Variants of a Minibinder at the Phenylalanine Strand of a Bacterial Nudix Hydrolase Domain

An exposed phenylalanine on a β-strand is the most distinctive feature of the site studied here, on a Nudix hydrolase domain-containing protein from Bacteria. The structures and the outcomes below all come from a prediction model, and no experiment has confirmed them.

Target sequence: MMDPKFISNPIDAAVLVLCHKKNGENYLLLTKRSENVAHHKGQICFPGGVKDKNDPTLWDTALRETWEEIGLPKEHVSFRRELSVITTPTGFRVTPFVGSITNLHDLNPSPIEIAEVFWVPMNHLLDAKNFSLEKKIYFGITYDDPTYIYKDYKIWGATGRIMRDFLSVETGIGVDFAKG
Starting binder (66 residues): ERKYLTKEEIKKEVIYLMKKYGLDLQEAFQQLVKYLKDNNYNFSGLFYVFDEVFEELIEFIEEKEQ

Predicted structure:
């Protein structure tokens, strides 16, 4: 019988907030995850994953996972900054990195892992009509869950939290949590 | 070679761990994560799927507890 208190330290993970500027406008790359279940809607995510023992840094984790998931070689990605670490209720410690790409390249999404890859205009995400502050309840405790809508995609959970932080840092304008 | 779990397989394993070992929901997820990492499962986007499953199971558990 396992001891209920053997929970290990959080698992380190990294994601890439990939920016591209086209015709004076900024865009962010997102993916829609592939799933094998009949009723799964597919979560919207930044590329990324868990640190491998062979990753020298978490930045390398973000680059490796991005290449594995969407076929974007690391030499095309320029480091910009690291964002604040977040933790998930399931025991992950996620470090988001902001990167930029100078030239668009054909991507090669892994169909086992990724159903779609798409670019979202940053100005769309900054429009308050596309943002809401959802409430989630875990064991009777209410948590905020920043949520963005783009077309028929819903961006929430860890992705929504990271997106809010990114937008705040990038624009110098705080995210309006009180308005939802 | 990387192995994959579906969302339904993750739910099943989490429930199994809770029942077999008396783990709470978070403990079961963390144990499963460690097992998957140690056994070369694919972790691409896995923490996102885990968040979704966690919320679904929380809703189920809270409905039962009234």
């Amino acid at each position: 019988m396992m001891d209920p208190k053997f929970i290990s330290n959080p698992i380190d993970a990294a994601v890439l907030v990939l920016c591209h500027k086209k015709n004076g406008e900024n865009y962010l790359l997102l993916t829609k995850r592939s799933e094998n279940v009949a009723h799964h809607k597919g979560q919207i995510c930044f590329p990324g994953g868990v640190k491998d023992k062979n990753d020298p840094t978490l930045w390398d984790t973000a680059l490796r996972e991005t290449w594995e998931e969407i076929g974007l070689p690391k030499e095309h990605v320029s480091f910009r900054r690291e964002l604040s670490v977040i933790t998930t209720p399931t025991g992950f410690r996620v470090t988001p990195f902001v990167g930029s790409i100078t030239n668009l390249h054909d991507l090669n999404p892994s169909p086992i892992e990724i159903a779609e890859v798409f670019w979202v205009p940053m100005n769309h995400l900054l429009d308050a009509k596309n943002f809401s502050l959802e409430k989630k309840i875990y064991f009777g405790i209410t948590y905020d869950d920043p949520t963005y809508i783009y077309k028929d995609y819903k961006i929430w959970g860890a992705t929504g939290r990271i997106m809010r932080d990114f937008l705040s840092v990038e624009t110098g304008i705080g995210v309006d949590f009180a308005k939802g | 070679e990387r192995k994959y779990l579906t969302k339904e397989e993750i739910k099943k394993e989490v429930i199994y761990l809770m029942k077999k070992y008396g783990l709470d929901l978070q403990e079961a997820f963390q144990q499963l994560v460690k097992y998957l990492k140690d056994n070369n499962y694919n972790f691409s986007g896995l923490f996102y799927v885990f968040d979704e499953v966690f919320e679904e199971l929380i809703e189920f558990i809270e409905e039962k507890e009234q």

The phenylalanine is the target's F92. In the starting design, the binder's V33, F43, F47 and F50 all pack against it. Around this apolar patch the target offers T90, Y138 and W156, and to one side a charged region containing R33, R64, E65, E68 and E113. The binder covers the site mainly with helix 2, helix 3 and the loop between them. Each variant below is compared with the reference, meaning the best design so far.

1. Checked in silico, Q30R + I58S looks like a wash, and the reference stays. Q30, on helix 2, rests on the target's G91; R30 keeps that contact and adds I7. On helix 3, I58 packs against the target's Y138 and F139, whereas S58 only grazes them. Serine is smaller and more polar, so a small gain at one position may offset a loss at the other.

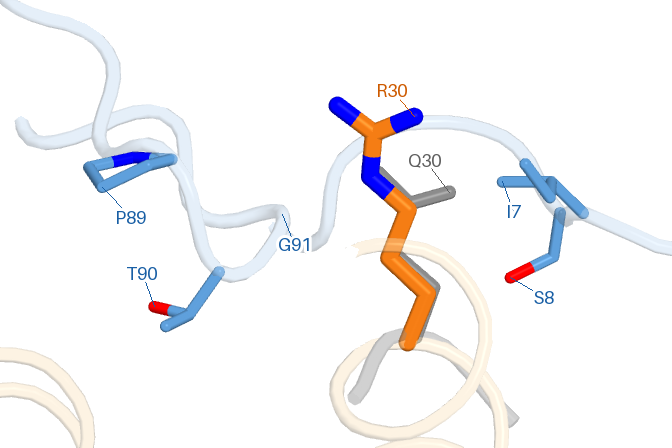
Close-up of Q30R, with the old side chain in gray, the new one in orange and target residues I7, S8, P89, T90 and G91 in blue. The close-ups each come from a single predicted structure, whose polar contacts are dashed; the text goes by what most predictions agree on, which may be fewer bonds.

2. It is binding to the target that is assessed for the F47V + D51E variant, and the variant is predicted to bind more strongly than the reference. Both changes, on helix 3, are carried forward. F47 packs on the target's A13, V15, F92 and V94; the smaller V47 keeps only F92. D51 contacts T88 and hydrogen-bonds to T90, while E51 reaches G157 and A158 and bonds to the backbone of A158. The longer acidic side chain may outweigh the lost aromatic packing, but the two effects are not separated.

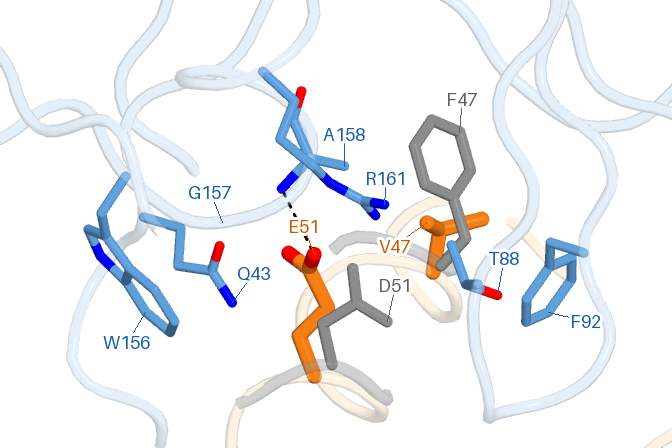
Close-up of F47V and D51E beside target residues Q43, T88, F92, W156, G157, A158 and R161.

3. When F29Y + F50Y is applied, contact with the target should weaken, and the reference stays. F29, on helix 2, packs against the target's T90; F50, on helix 3, covers T90 and F92. The model does not place either tyrosine reliably, so the new contacts cannot be read. Tyrosine keeps the ring but adds a polar hydroxyl, which may suit this largely apolar contact less well.

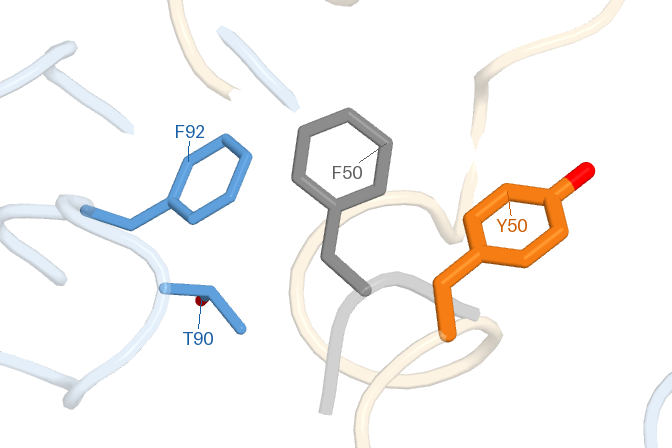
Close-up of F50Y with target residues T90 and F92.

4. Checked in silico, E51L + E52Q looks like a severe binder downgrade, and it is not adopted. On helix 3 of the reference, E51 packs on the target's G157 and A158 and hydrogen-bonds to the backbone of A158. Its neighbor E52 bonds to the backbone of K41 and lies against Q43 and W156. The variant's pose is too uncertain to show what replaces these contacts. Leucine cannot make the side-chain hydrogen bond of E51, a plausible part of the loss.

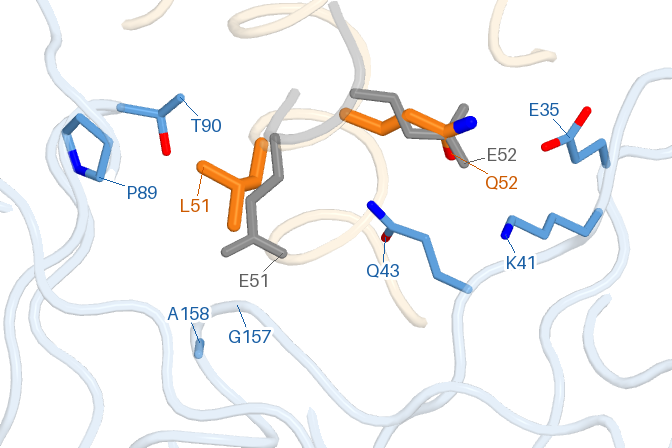
Close-up of E51L and E52Q with target residues E35, K41, Q43, P89, T90, G157 and A158.

5. The F50L + E52P variant is assessed for binding to the target, and it is predicted to bind less strongly than the reference, which is retained. Both positions lie on helix 3. F50 packs on the target's T90 and F92, and E52 contacts K41, Q43 and W156. Neither new side chain is placed with confidence. Leucine lacks an aromatic ring and proline fits poorly within a helix, so either change could contribute.

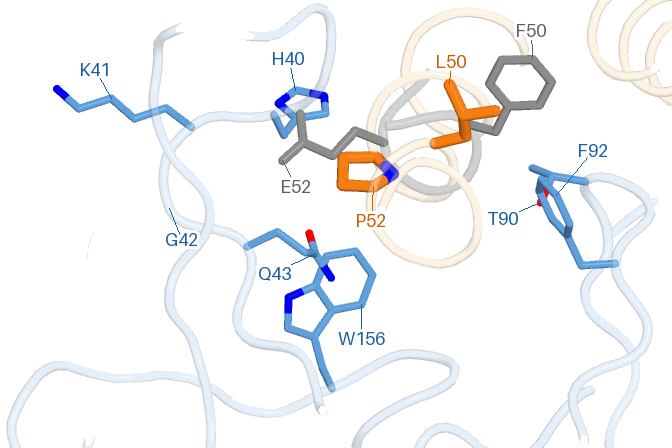
Close-up of F50L and E52P with target residues H40, K41, G42, Q43, T90, F92 and W156.

6. When Q30H + E51T is applied, contact with the target should weaken greatly, so the reference is unchanged. Q30, on helix 2, only brushes the target's I7, S8 and G91, while E51, on helix 3, holds G157 and A158. The variant's side chains cannot be located dependably. Threonine is shorter than glutamate and uncharged, and probably cannot replace its reach to A158, though the histidine change is not tested alone.

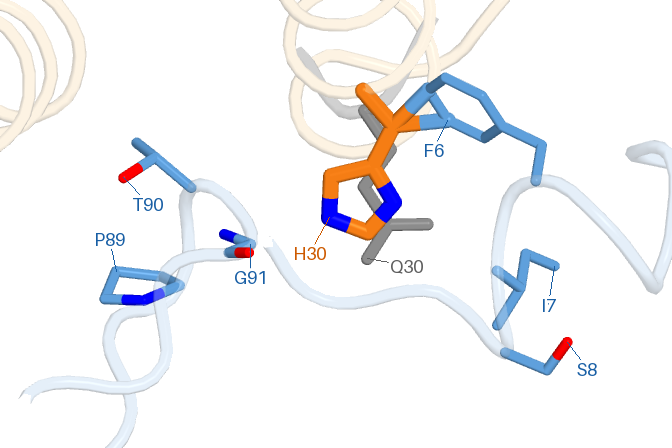
Close-up of Q30H with target residues F6, I7, S8, P89, T90 and G91.

7. Checked in silico, L5K + S44L looks like a large binder downgrade, and the reference stands. L5, in the N-terminal loop, makes only slight contact with the target's A38. S44, in the loop between helices 2 and 3, hydrogen-bonds to the target's R33 and E113. The variant's interface is not resolved with confidence. Leucine at 44 offers no polar group to these charged partners, which may explain some of the loss.

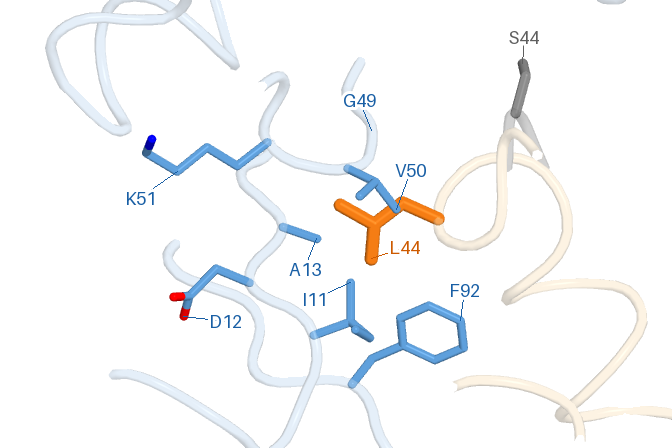
Close-up of S44L, laid onto the reference's pose, with target residues I11, D12, A13, G49, V50, K51 and F92.

8. It is again binding to the target that is assessed, now for S44K + V49R, and the variant is predicted to bind far more strongly than the reference. Both changes are carried forward. S44 hydrogen-bonds to the target's R33 and E113; K44 instead forms salt bridges with E65 and E68 and packs on E65 and E113, despite the like charge of R64 nearby. On helix 3, V49 leaves H40, and R49 only grazes E35. Lysine's positive charge suits this acidic cluster and is the likelier source of the gain, though the arginine is not excluded.

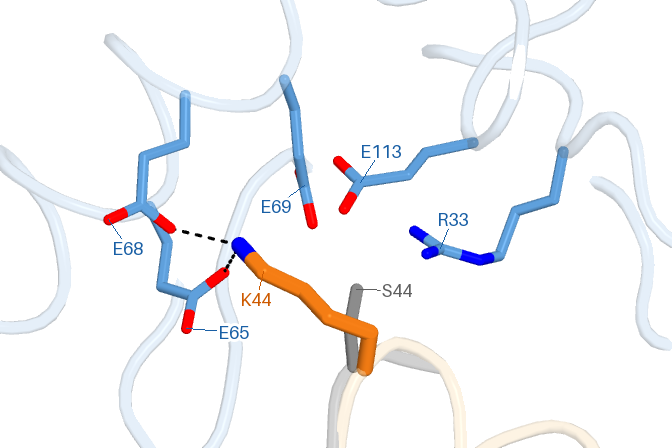
Close-up of S44K with target residues R33, E65, E68, E69 and E113.

9. When F29E + E62D is applied, contact with the target should weaken greatly, and the reference remains. F29, on helix 2, packs on the target's T90. E62, near the end of helix 3, has only marginal contact with I137 and Y138. No trustworthy position emerges for either new side chain. F29E replaces an aromatic ring with a charge, whereas E62D keeps its charge, so the first is the more drastic change, but the pair is not separated.

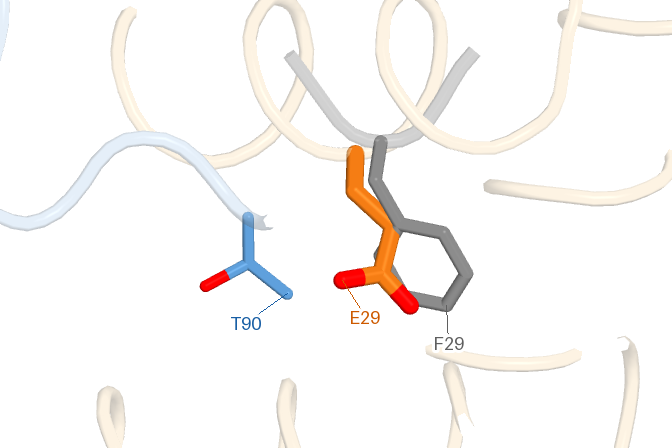
Close-up of F29E with target residue T90.

10. Checked in silico, Q31F + Y48F looks like a wash, and neither change is kept. Q31, on helix 2, has no lasting target contact, while F31 packs on the target's F6. On helix 3, Y48 lies against R33 and C45; F48 keeps both and adds Q43. The added contacts bring no predicted gain. The ring appears to supply most of the contact at 48, with the hydroxyl adding little.

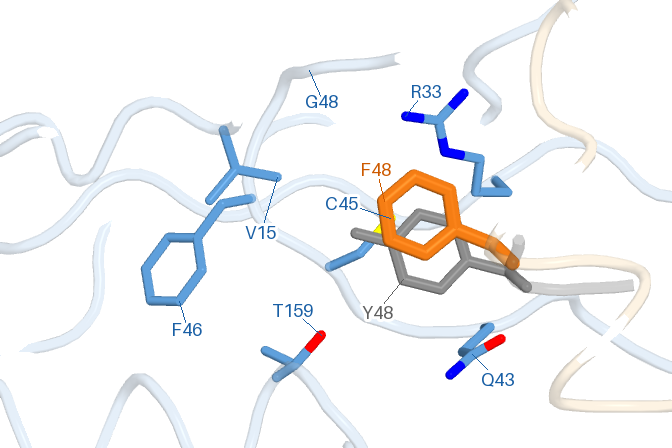
Close-up of Y48F with target residues V15, R33, Q43, C45, F46, G48 and T159.

11. The V33Y + E63A variant is assessed for binding to the target and is predicted to bind about as strongly as the reference, which stays. V33, on helix 2, packs on the target's I11 and F92; Y33 keeps I11 alone. E63, on helix 3, touches nothing on the target before or after. The pose shifts: Q26 gains a hydrogen bond to the backbone of P89, while K37 leaves I11 and F43 leaves F92. These gains and losses may roughly cancel.

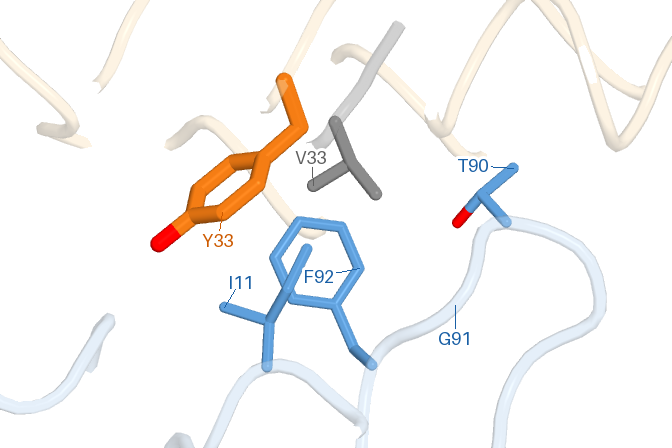
Close-up of V33Y with target residues I11, T90, G91 and F92.

12. When V33Y + E52V is applied, contact with the target should strengthen, and both changes join the reference. Y33 again keeps I11 and gives up F92, with the same shift at Q26, K37 and F43. On helix 3, E52 packs on the target's W156, and V52 covers both Q43 and W156. K7 also gains a salt bridge with E35. An apolar side chain may suit the tryptophan better than a charged one, but E52V is not tested alone.

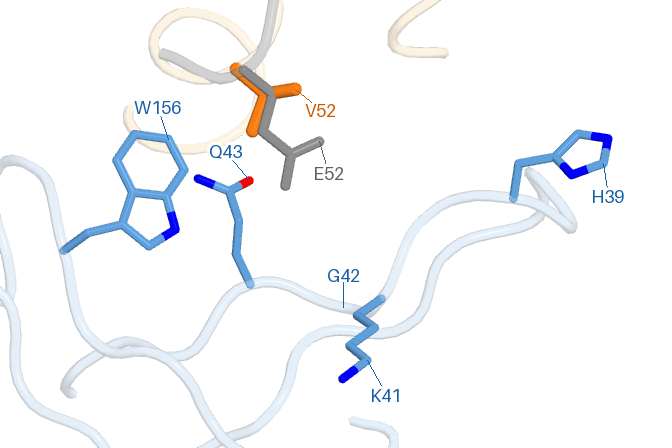
Close-up of E52V with target residues H39, K41, G42, Q43 and W156.

13. Checked in silico, L5M + Q30R looks like a binder upgrade, and both changes are carried forward. Residue 5, in the N-terminal loop, has no steady target contact as leucine or methionine. On helix 2, Q30 lightly touches the target's F6, I7, S8 and G91, and R30 touches only F6 and S8. These contacts do not explain the gain.

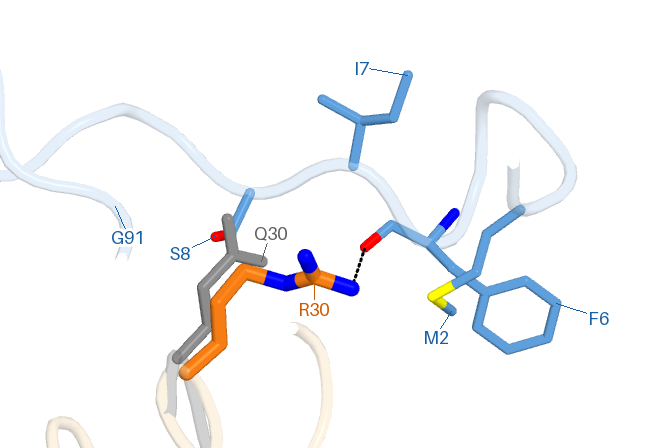
Close-up of Q30R with target residues M2, F6, I7, S8 and G91.

14. For I15K + Y48F, binding to the target is predicted to be far weaker than for the reference, which stays. F48, on helix 3, keeps the target's R33, Q43 and C45, so contacts there do not account for the drop. I15, on helix 1, touches no target residue in either form. It may instead support the binder's own fold, where a charged lysine could be costly.

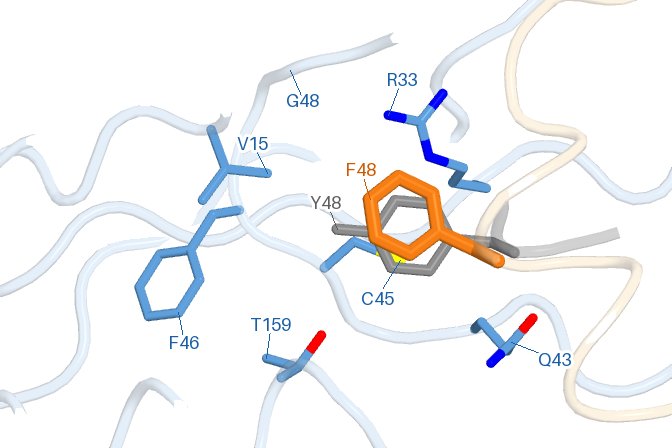
Close-up of Y48F with target residues V15, R33, Q43, C45, F46, G48 and T159.

15. When Y48F + F50Y is applied, contact with the target should weaken, and the reference is kept. On helix 3, F48 retains the target's Q43 and C45 but leaves R33, while Y50 still packs on T90 and F92. E55 gains packing on K136. The lost R33 contact may matter, but the contacts do not settle which change is responsible.

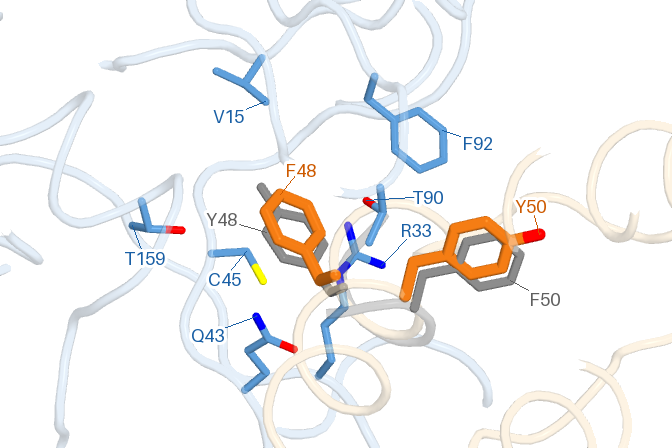
Close-up of Y48F and F50Y with target residues V15, R33, Q43, C45, T90, F92 and T159.

The best design overall is therefore the variant from paragraph 13, predicted to bind far more strongly than the start. It carries L5M, Q30R, V33Y, S44K, F47V, V49R, D51E and E52V.

Final binder: ERKYMTKEEIKKEVIYLMKKYGLDLQEAFRQLYKYLKDNNYNFKGLVYRFEVVFEELIEFIEEKEQ

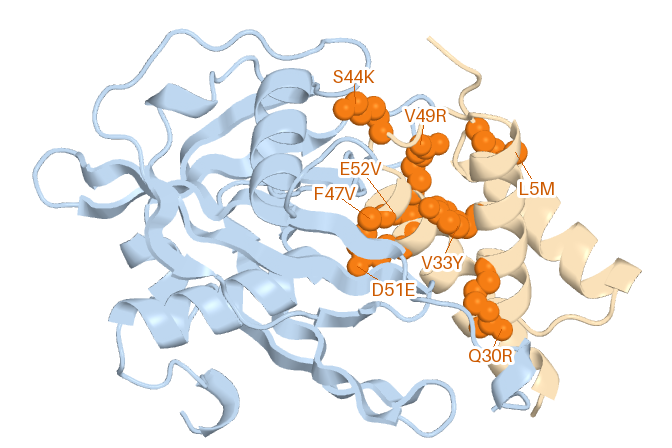
The whole final complex, with the target in pale blue, the binder in pale orange and the side chains that differ from the start as orange spheres.

What this target wants from a binder, as far as the predictions show, is an aromatic and apolar center with well-placed charges around it. They favor phenylalanine at 50, against T90 and F92: tyrosine and leucine there both appear in weaker variants, though always with a second change. Phenylalanine at 29, against T90, is favored on similar evidence, with tyrosine and glutamate both in losing pairs. At 47, valine is enough to keep contact with F92.

At 44 the predictions favor a positive charge facing E65 and E68, and leucine is best avoided. At 51 they favor glutamate, which reaches A158; leucine and threonine each accompany large losses. At 52, valine against W156 looks promising, while glutamine and proline appear only in weaker pairs. An aromatic ring at 48 serves with or without its hydroxyl in one neutral pair, but the later losses leave some doubt. The final interface also keeps F54 against P89, T90, Y138 and F139, and E55 paired with K136, neither of which is varied here. Finally, a lysine at 15 is best avoided, even though that position never touches the target.